Designing an antibody Fv against a Nocardia recombinase domain

How can an antibody cover exposed leucines, alanines and tyrosines while also accommodating the charged groups around them? This site, a mix of helix and loop, poses that problem. It belongs to a resolvase/invertase-type recombinase catalytic domain-containing protein from Nocardia jinanensis. All structures and binding effects here are predicted by computation, and none is measured in a laboratory.

Target sequence: MPYPYARRPSAQLRPTAIGFVRTEISGPHAPRHAEQIQRHARESGYRYLYTLRPPDDEPNPLTYVRALATALGAEVIIAFDLGQVDDRPALICDLGYRLETVCPHTVWAPSVPALVSGGAKV

Starting Fv: VH: EVQLVESGPGLVQPSQSLSITCTVSGFSLTDYPVHWVRQSPGKGLEWLGVIFQDDYTAYNAAFISRLSITKDNSKSQVFFKMNSLQPNDTAVYYCDRPISFSFDKSYWGQGTLVTVSA VL: DVLMTQSPLSLPVSLGDQASISCRSSQTYDDIALEFFLEWYLQKPGQSPKLLIYKASKRDYGVPDRFSGSGSGTDFTLKISRVEAEDLGVYYCFQFFNGTFTFGGGTKLEIK

Binder residues carry the prefix VH or VL, and unprefixed residues belong to the target. Numbering is sequential along each chain and follows no antibody scheme. Each design is made from, and compared with, the best one so far, called the reference.

1. What happens with VH F52→W and VH Y56→D, both in CDR-H2? Result: the pair is predicted to improve binding greatly, and this design becomes the reference. VH W52 rests against L49 and L72, as the phenylalanine does. VH D56 still touches L49 but replaces the tyrosine's packing against R47 with a salt bridge. Nearby, VH Q53 gains hydrogen bonds to L49 and T51, and VH D54 gains one to Y48. A larger ring over the leucines and a negative charge beside arginine may both help, but their shares cannot be separated.

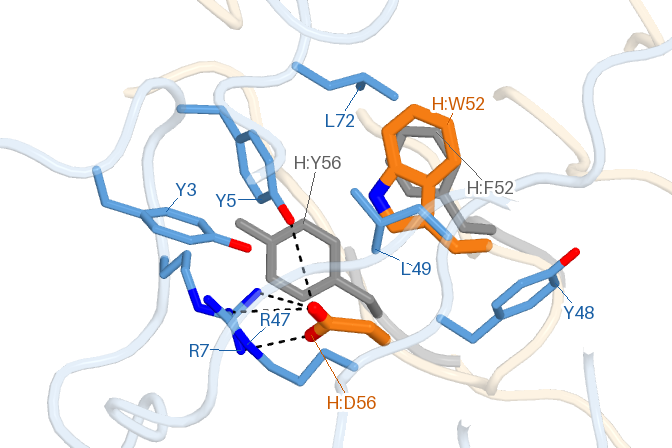
VH F52→W and VH Y56→D are shown with old side chains in gray, new ones in orange, and target residues including R47, L49 and L72 in blue. In every panel, a dashed line is a polar contact in that particular model; a bond that most other predictions lack is treated as absent in the text.

2. What does VH D54→L do in the same loop? Result: the design is predicted to bind more tightly, and the edit is carried forward. The aspartate touches Y48 and hydrogen-bonds to its backbone. Leucine gives up those bonds and lies against Q38, R42 and Y48, probably covering the ring and the carbon stems of the two polar side chains. VH D56 also leaves L49 and adds a salt bridge with R14, while the VH T57 backbone bonds to R47.

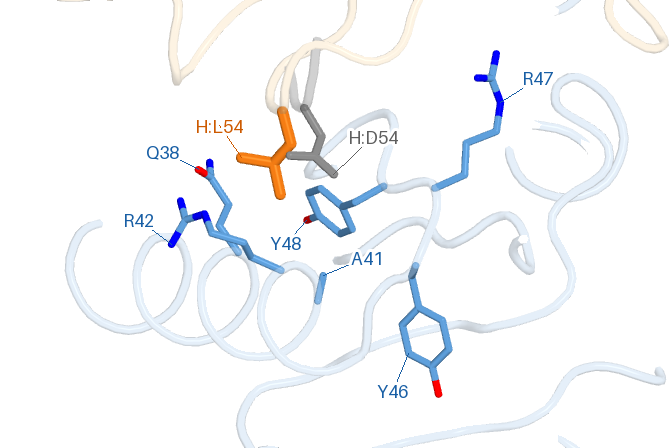
VH D54→L is shown with target Q38, R42 and Y48.

3. How do VH D56→N and, in CDR-L3, VL F96→R fare together? Result: they are predicted to impair binding severely, so the reference stands. Asparagine loses the salt bridges to R14 and R47 and finds no lasting partner. Where VL F96 covers A71 and L72, arginine only grazes A71. The binder also shifts on the target, losing contacts with Q38 and T51. The cause could be the missing negative charge, the positive charge on a nonpolar patch, or both.

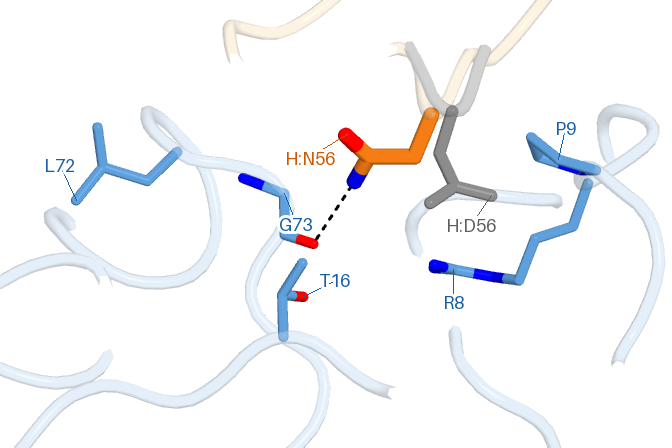
VH D56→N is shown with target R8, P9 and T16, the old binder laid onto the new pose.

4. What follows from VH S102→D in CDR-H3? Result: the edit is predicted to be neutral and is not kept. Like serine, aspartate hydrogen-bonds to Y50 and the backbone of R53, which may explain the tolerance. It adds packing against Y50 and Y64, but its own backbone no longer bonds to Y50, and VL D31 loses its salt bridge with R66.

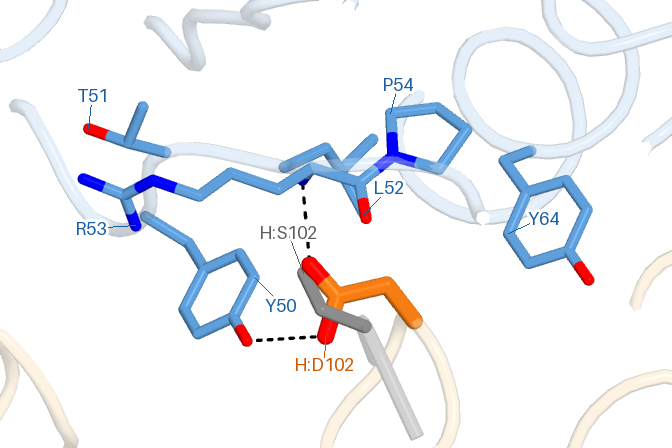
VH S102→D is shown with target Y50, R53 and Y64.

5. What is the effect of VH Q53→A with VH L54→Q? Result: the design is predicted to bind far more weakly and is set aside. VH Q53 pairs its backbone with that of L49, lies against Y50 and hydrogen-bonds to T51, whereas alanine scarcely reaches L49. VH Q54 keeps Y48 but loses the leucine's contacts with Q38 and R42. Both edits thin out the packing of CDR-H2, so either could be responsible.

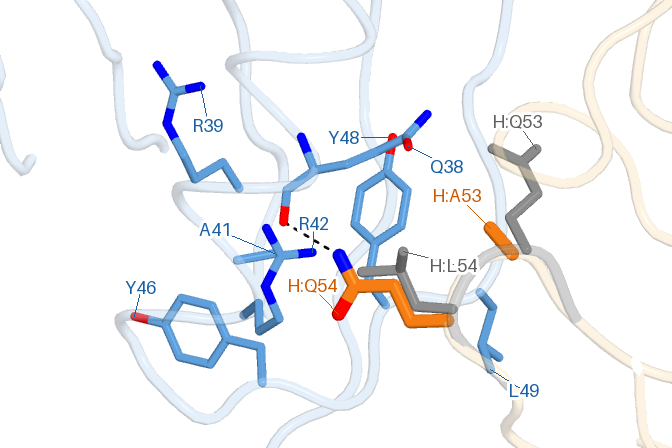
VH Q53→A and VH L54→Q are shown with target Q38, R42, Y48 and L49.

6. How does VL N98→R in CDR-L3 affect binding? Result: binding is predicted to stay about the same, and the reference is unchanged. Both residues form a backbone-to-backbone hydrogen bond with A71. That bond uses no side-chain atoms, which is probably why a longer, charged residue makes little difference.

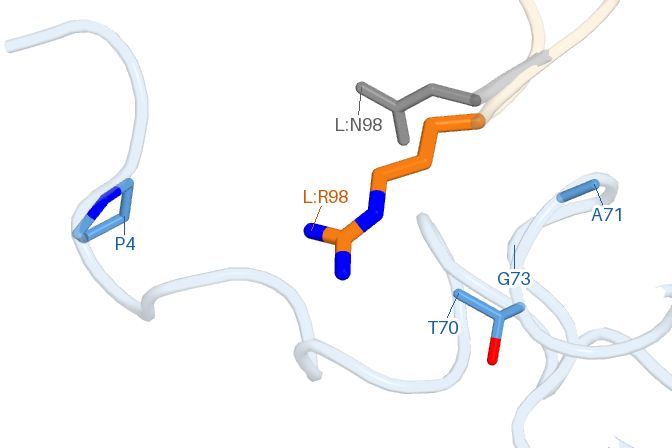
VL N98→R is shown with target T70, A71 and G73.

7. What about VL N98→T at the same position? Result: this edit is predicted to be neutral and is not adopted. The short, branched threonine preserves the backbone bond to A71. In CDR-H3, VH F103 gains contacts with L52 and P55, while VH F101 leaves L68 and VH S102 loses hydrogen bonds, with no evident net effect.

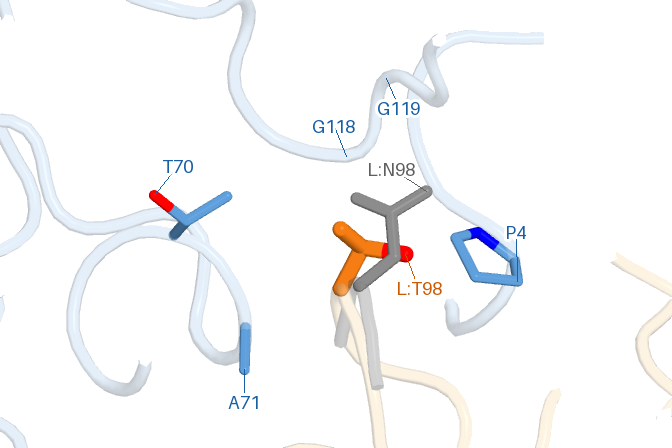
VL N98→T is shown with target P4, T70 and A71.

8. What comes of VH P33→Y in CDR-H1 with VH T57→D in CDR-H2? Result: the pair is predicted to leave binding much as it is, and neither edit is kept. Tyrosine sits against Y50, as proline does. VH D57 retains the backbone bond to R47 and adds a salt bridge with R8, but VL contacts with R66, A67 and T70 are lost. The gains and losses may cancel, so a new salt bridge need not mean a better design.

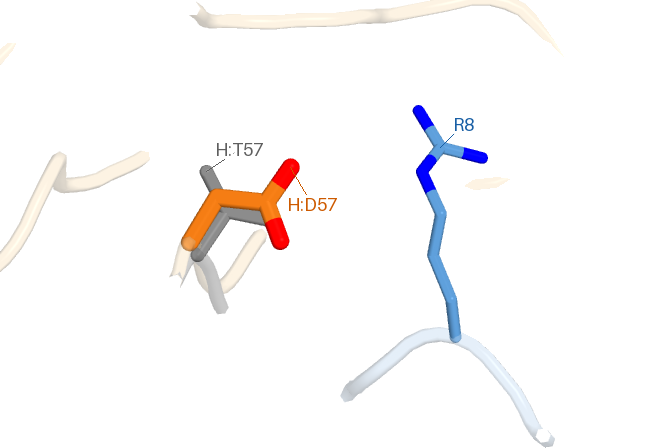
VH T57→D is shown with target R8.

9. How do VH Q53→Y and VL G99→F behave together? Result: the combination is predicted to be strongly deleterious and is dropped. VH Y53 still contacts Y50 and the T51 backbone but loses the backbone pairing with L49. In CDR-L3, phenylalanine touches Y5 and L72, while the glycine's backbone bond to A71 disappears. Either bulky ring may hold its loop away from the target's main chain, though this design isolates neither.

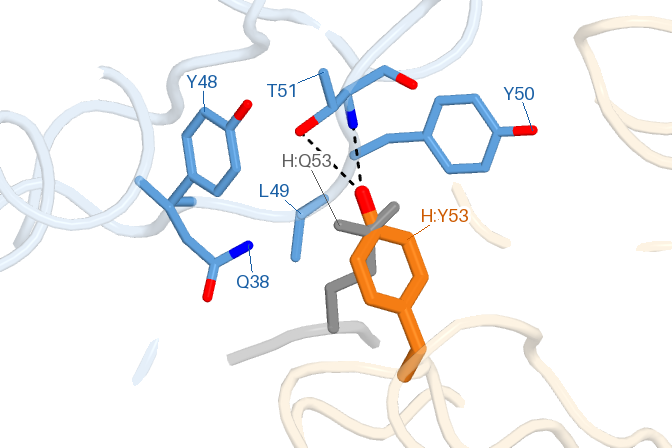
VH Q53→Y is shown with target L49, Y50 and T51.

10. What does VH F101→V do in CDR-H3? Result: the design is predicted to bind about as tightly as the reference, which stays in place. Valine meets the same Y50 and L68 as phenylalanine, suggesting that a smaller nonpolar group is enough here. Elsewhere, VH W52 gains contact with Y50 and VH Y59 with R8, while VH S102 loses hydrogen bonds and VL D31 its salt bridge.

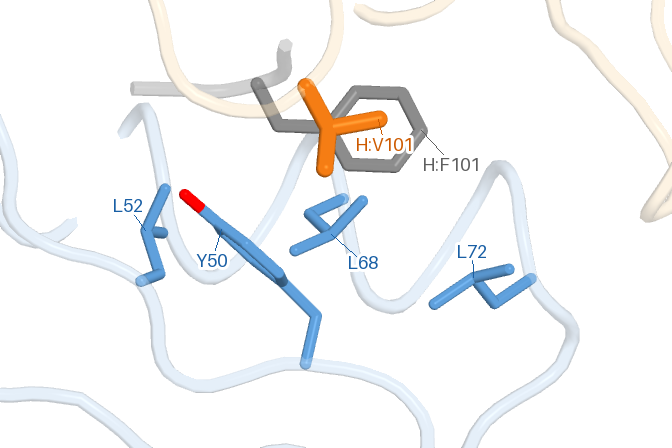
VH F101→V is shown with target Y50, L52 and L68.

11. What happens with VH L54→Y and, in CDR-L2, VL K55→A? Result: much weaker binding is predicted, and both edits are discarded. Although larger than leucine, tyrosine keeps only Y48, losing Q38 and R42. Alanine cannot make the lysine's hydrogen bond to Y64, though VL K58 picks one up. VH Q53 also loses bonds to L49 and T51. A ring that fits CDR-H2 poorly is one plausible cause, and the missing lysine is another.

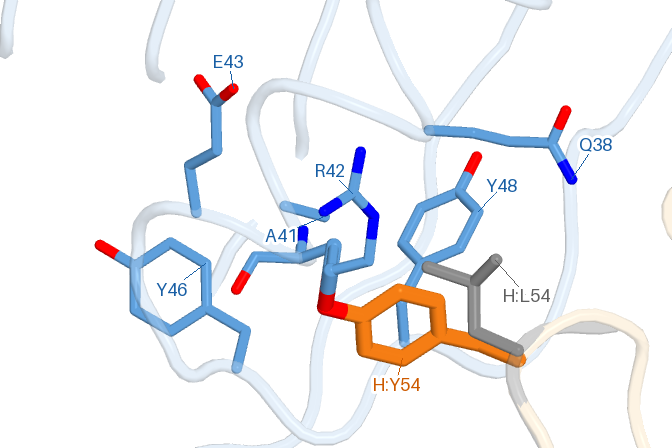
VH L54→Y is shown with target Q38, R42 and Y48.

12. How does VH W52→F fare alongside VL D31→E in CDR-L1? Result: the edits are predicted to impair binding sharply, and the reference holds. Phenylalanine keeps L49 but loses the tryptophan's contact with L72, and neighboring VH Q53 loses bonds to L49 and T51. VL E31 has the aspartate's charge but no stable partner, and the R66 salt bridge passes to VL D30. Both edits are conservative, so size and reach appear to matter at one or both positions.

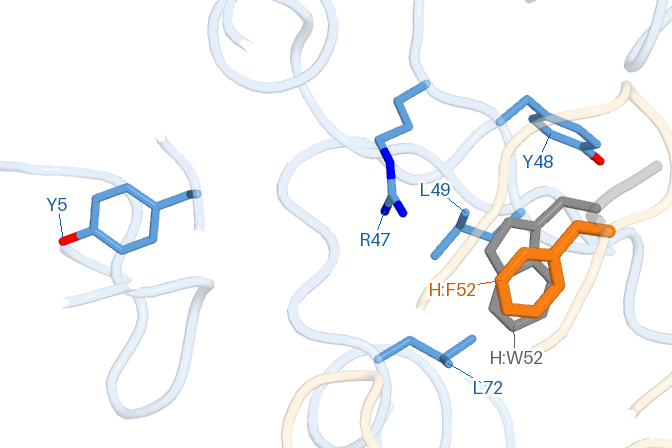
VH W52→F is shown with target L49, Y50 and L72.

13. What is the effect of VL N98→Y? Result: the edit is predicted to be neutral, and asparagine stays. Tyrosine makes the same backbone bond to A71 as asparagine, arginine and threonine. Some VH contacts come and go, but the similar outcomes for such different side chains suggest that this position works through its main chain.

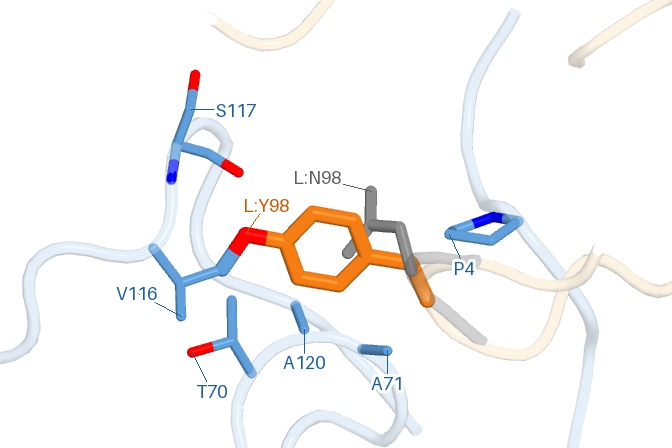
VL N98→Y is shown with target T70, A71 and S117.

14. What follows from VH Q53→L? Result: the edit is predicted to be beneficial, and the design becomes the reference. Leucine gives up the glutamine's hydrogen bonds to T51 but nestles against L49, Y50 and T51. It preserves the backbone pairing with L49, which the designs with alanine or tyrosine here lose. VH D31 gains a salt bridge with R53, while VH T57 and VH S102 each lose a backbone bond. Added nonpolar contact with the pairing intact is a likely reason for the gain.

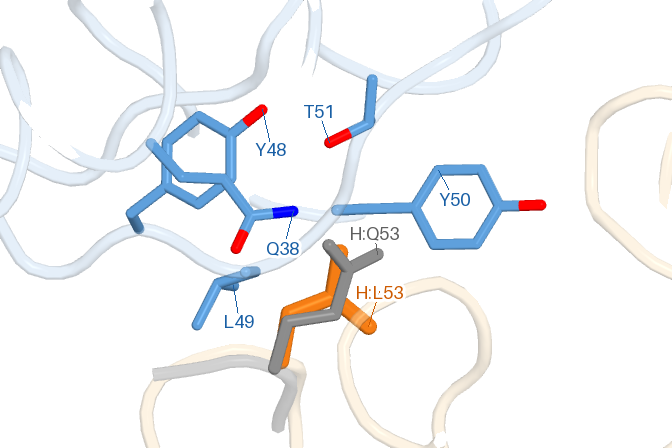
VH Q53→L is shown with target L49, Y50 and T51.

Design 14 is the best overall. It carries VH F52→W, VH Q53→L, VH D54→L and VH Y56→D, all in CDR-H2. It is predicted to bind far more tightly than the starting Fv, and its interface is modelled with confidence.

Final Fv: VH: EVQLVESGPGLVQPSQSLSITCTVSGFSLTDYPVHWVRQSPGKGLEWLGVIWLLDDTAYNAAFISRLSITKDNSKSQVFFKMNSLQPNDTAVYYCDRPISFSFDKSYWGQGTLVTVSA VL: DVLMTQSPLSLPVSLGDQASISCRSSQTYDDIALEFFLEWYLQKPGQSPKLLIYKASKRDYGVPDRFSGSGSGTDFTLKISRVEAEDLGVYYCFQFFNGTFTFGGGTKLEIK

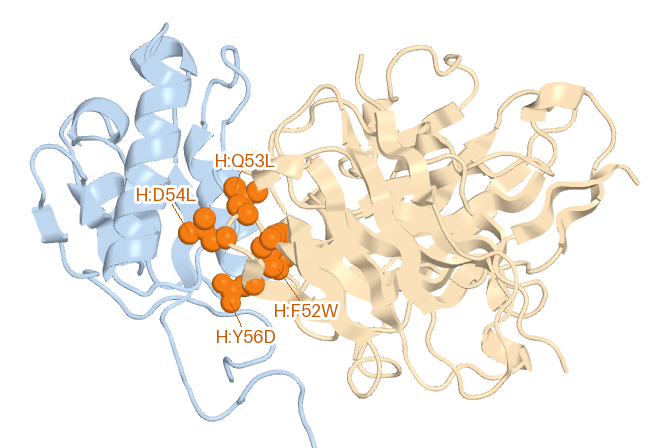
The final complex is shown with the target in pale blue, the binder in pale orange and the side chains that differ from the start as orange spheres.

What does this target want from a binder? The predictions favor a largely nonpolar CDR-H2 with an acidic edge. VH W52 covers L49 and L72, VH L53 pairs its backbone with L49, VH L54 spans Q38, R42 and Y48, and VH D56 meets R14 and R47. Only the two leucines are supported by single edits, while the tryptophan and aspartate are judged from pairs.

Around this loop, VH P33 and VH F101 cover Y50, and VH F103 meets Y64. VL F36, VL F37 and VL F96 lay aromatic rings along the helix from T63 to L72, and the backbones of VL N98 and VL G99 bond to A71. The acidic VH D31 and VL D31 pair with R53 and R66, respectively. There is room for variety at VL 98, for valine at VH 101 and for aspartate at VH 102.

With the caution that every large loss involves paired edits, the predictions favor avoiding alanine or tyrosine at VH 53, glutamine or tyrosine at VH 54, a smaller ring at VH 52 and loss of the charge at VH 56. They likewise favor leaving VL D31, VL K55, VL F96 and VL G99 as they are.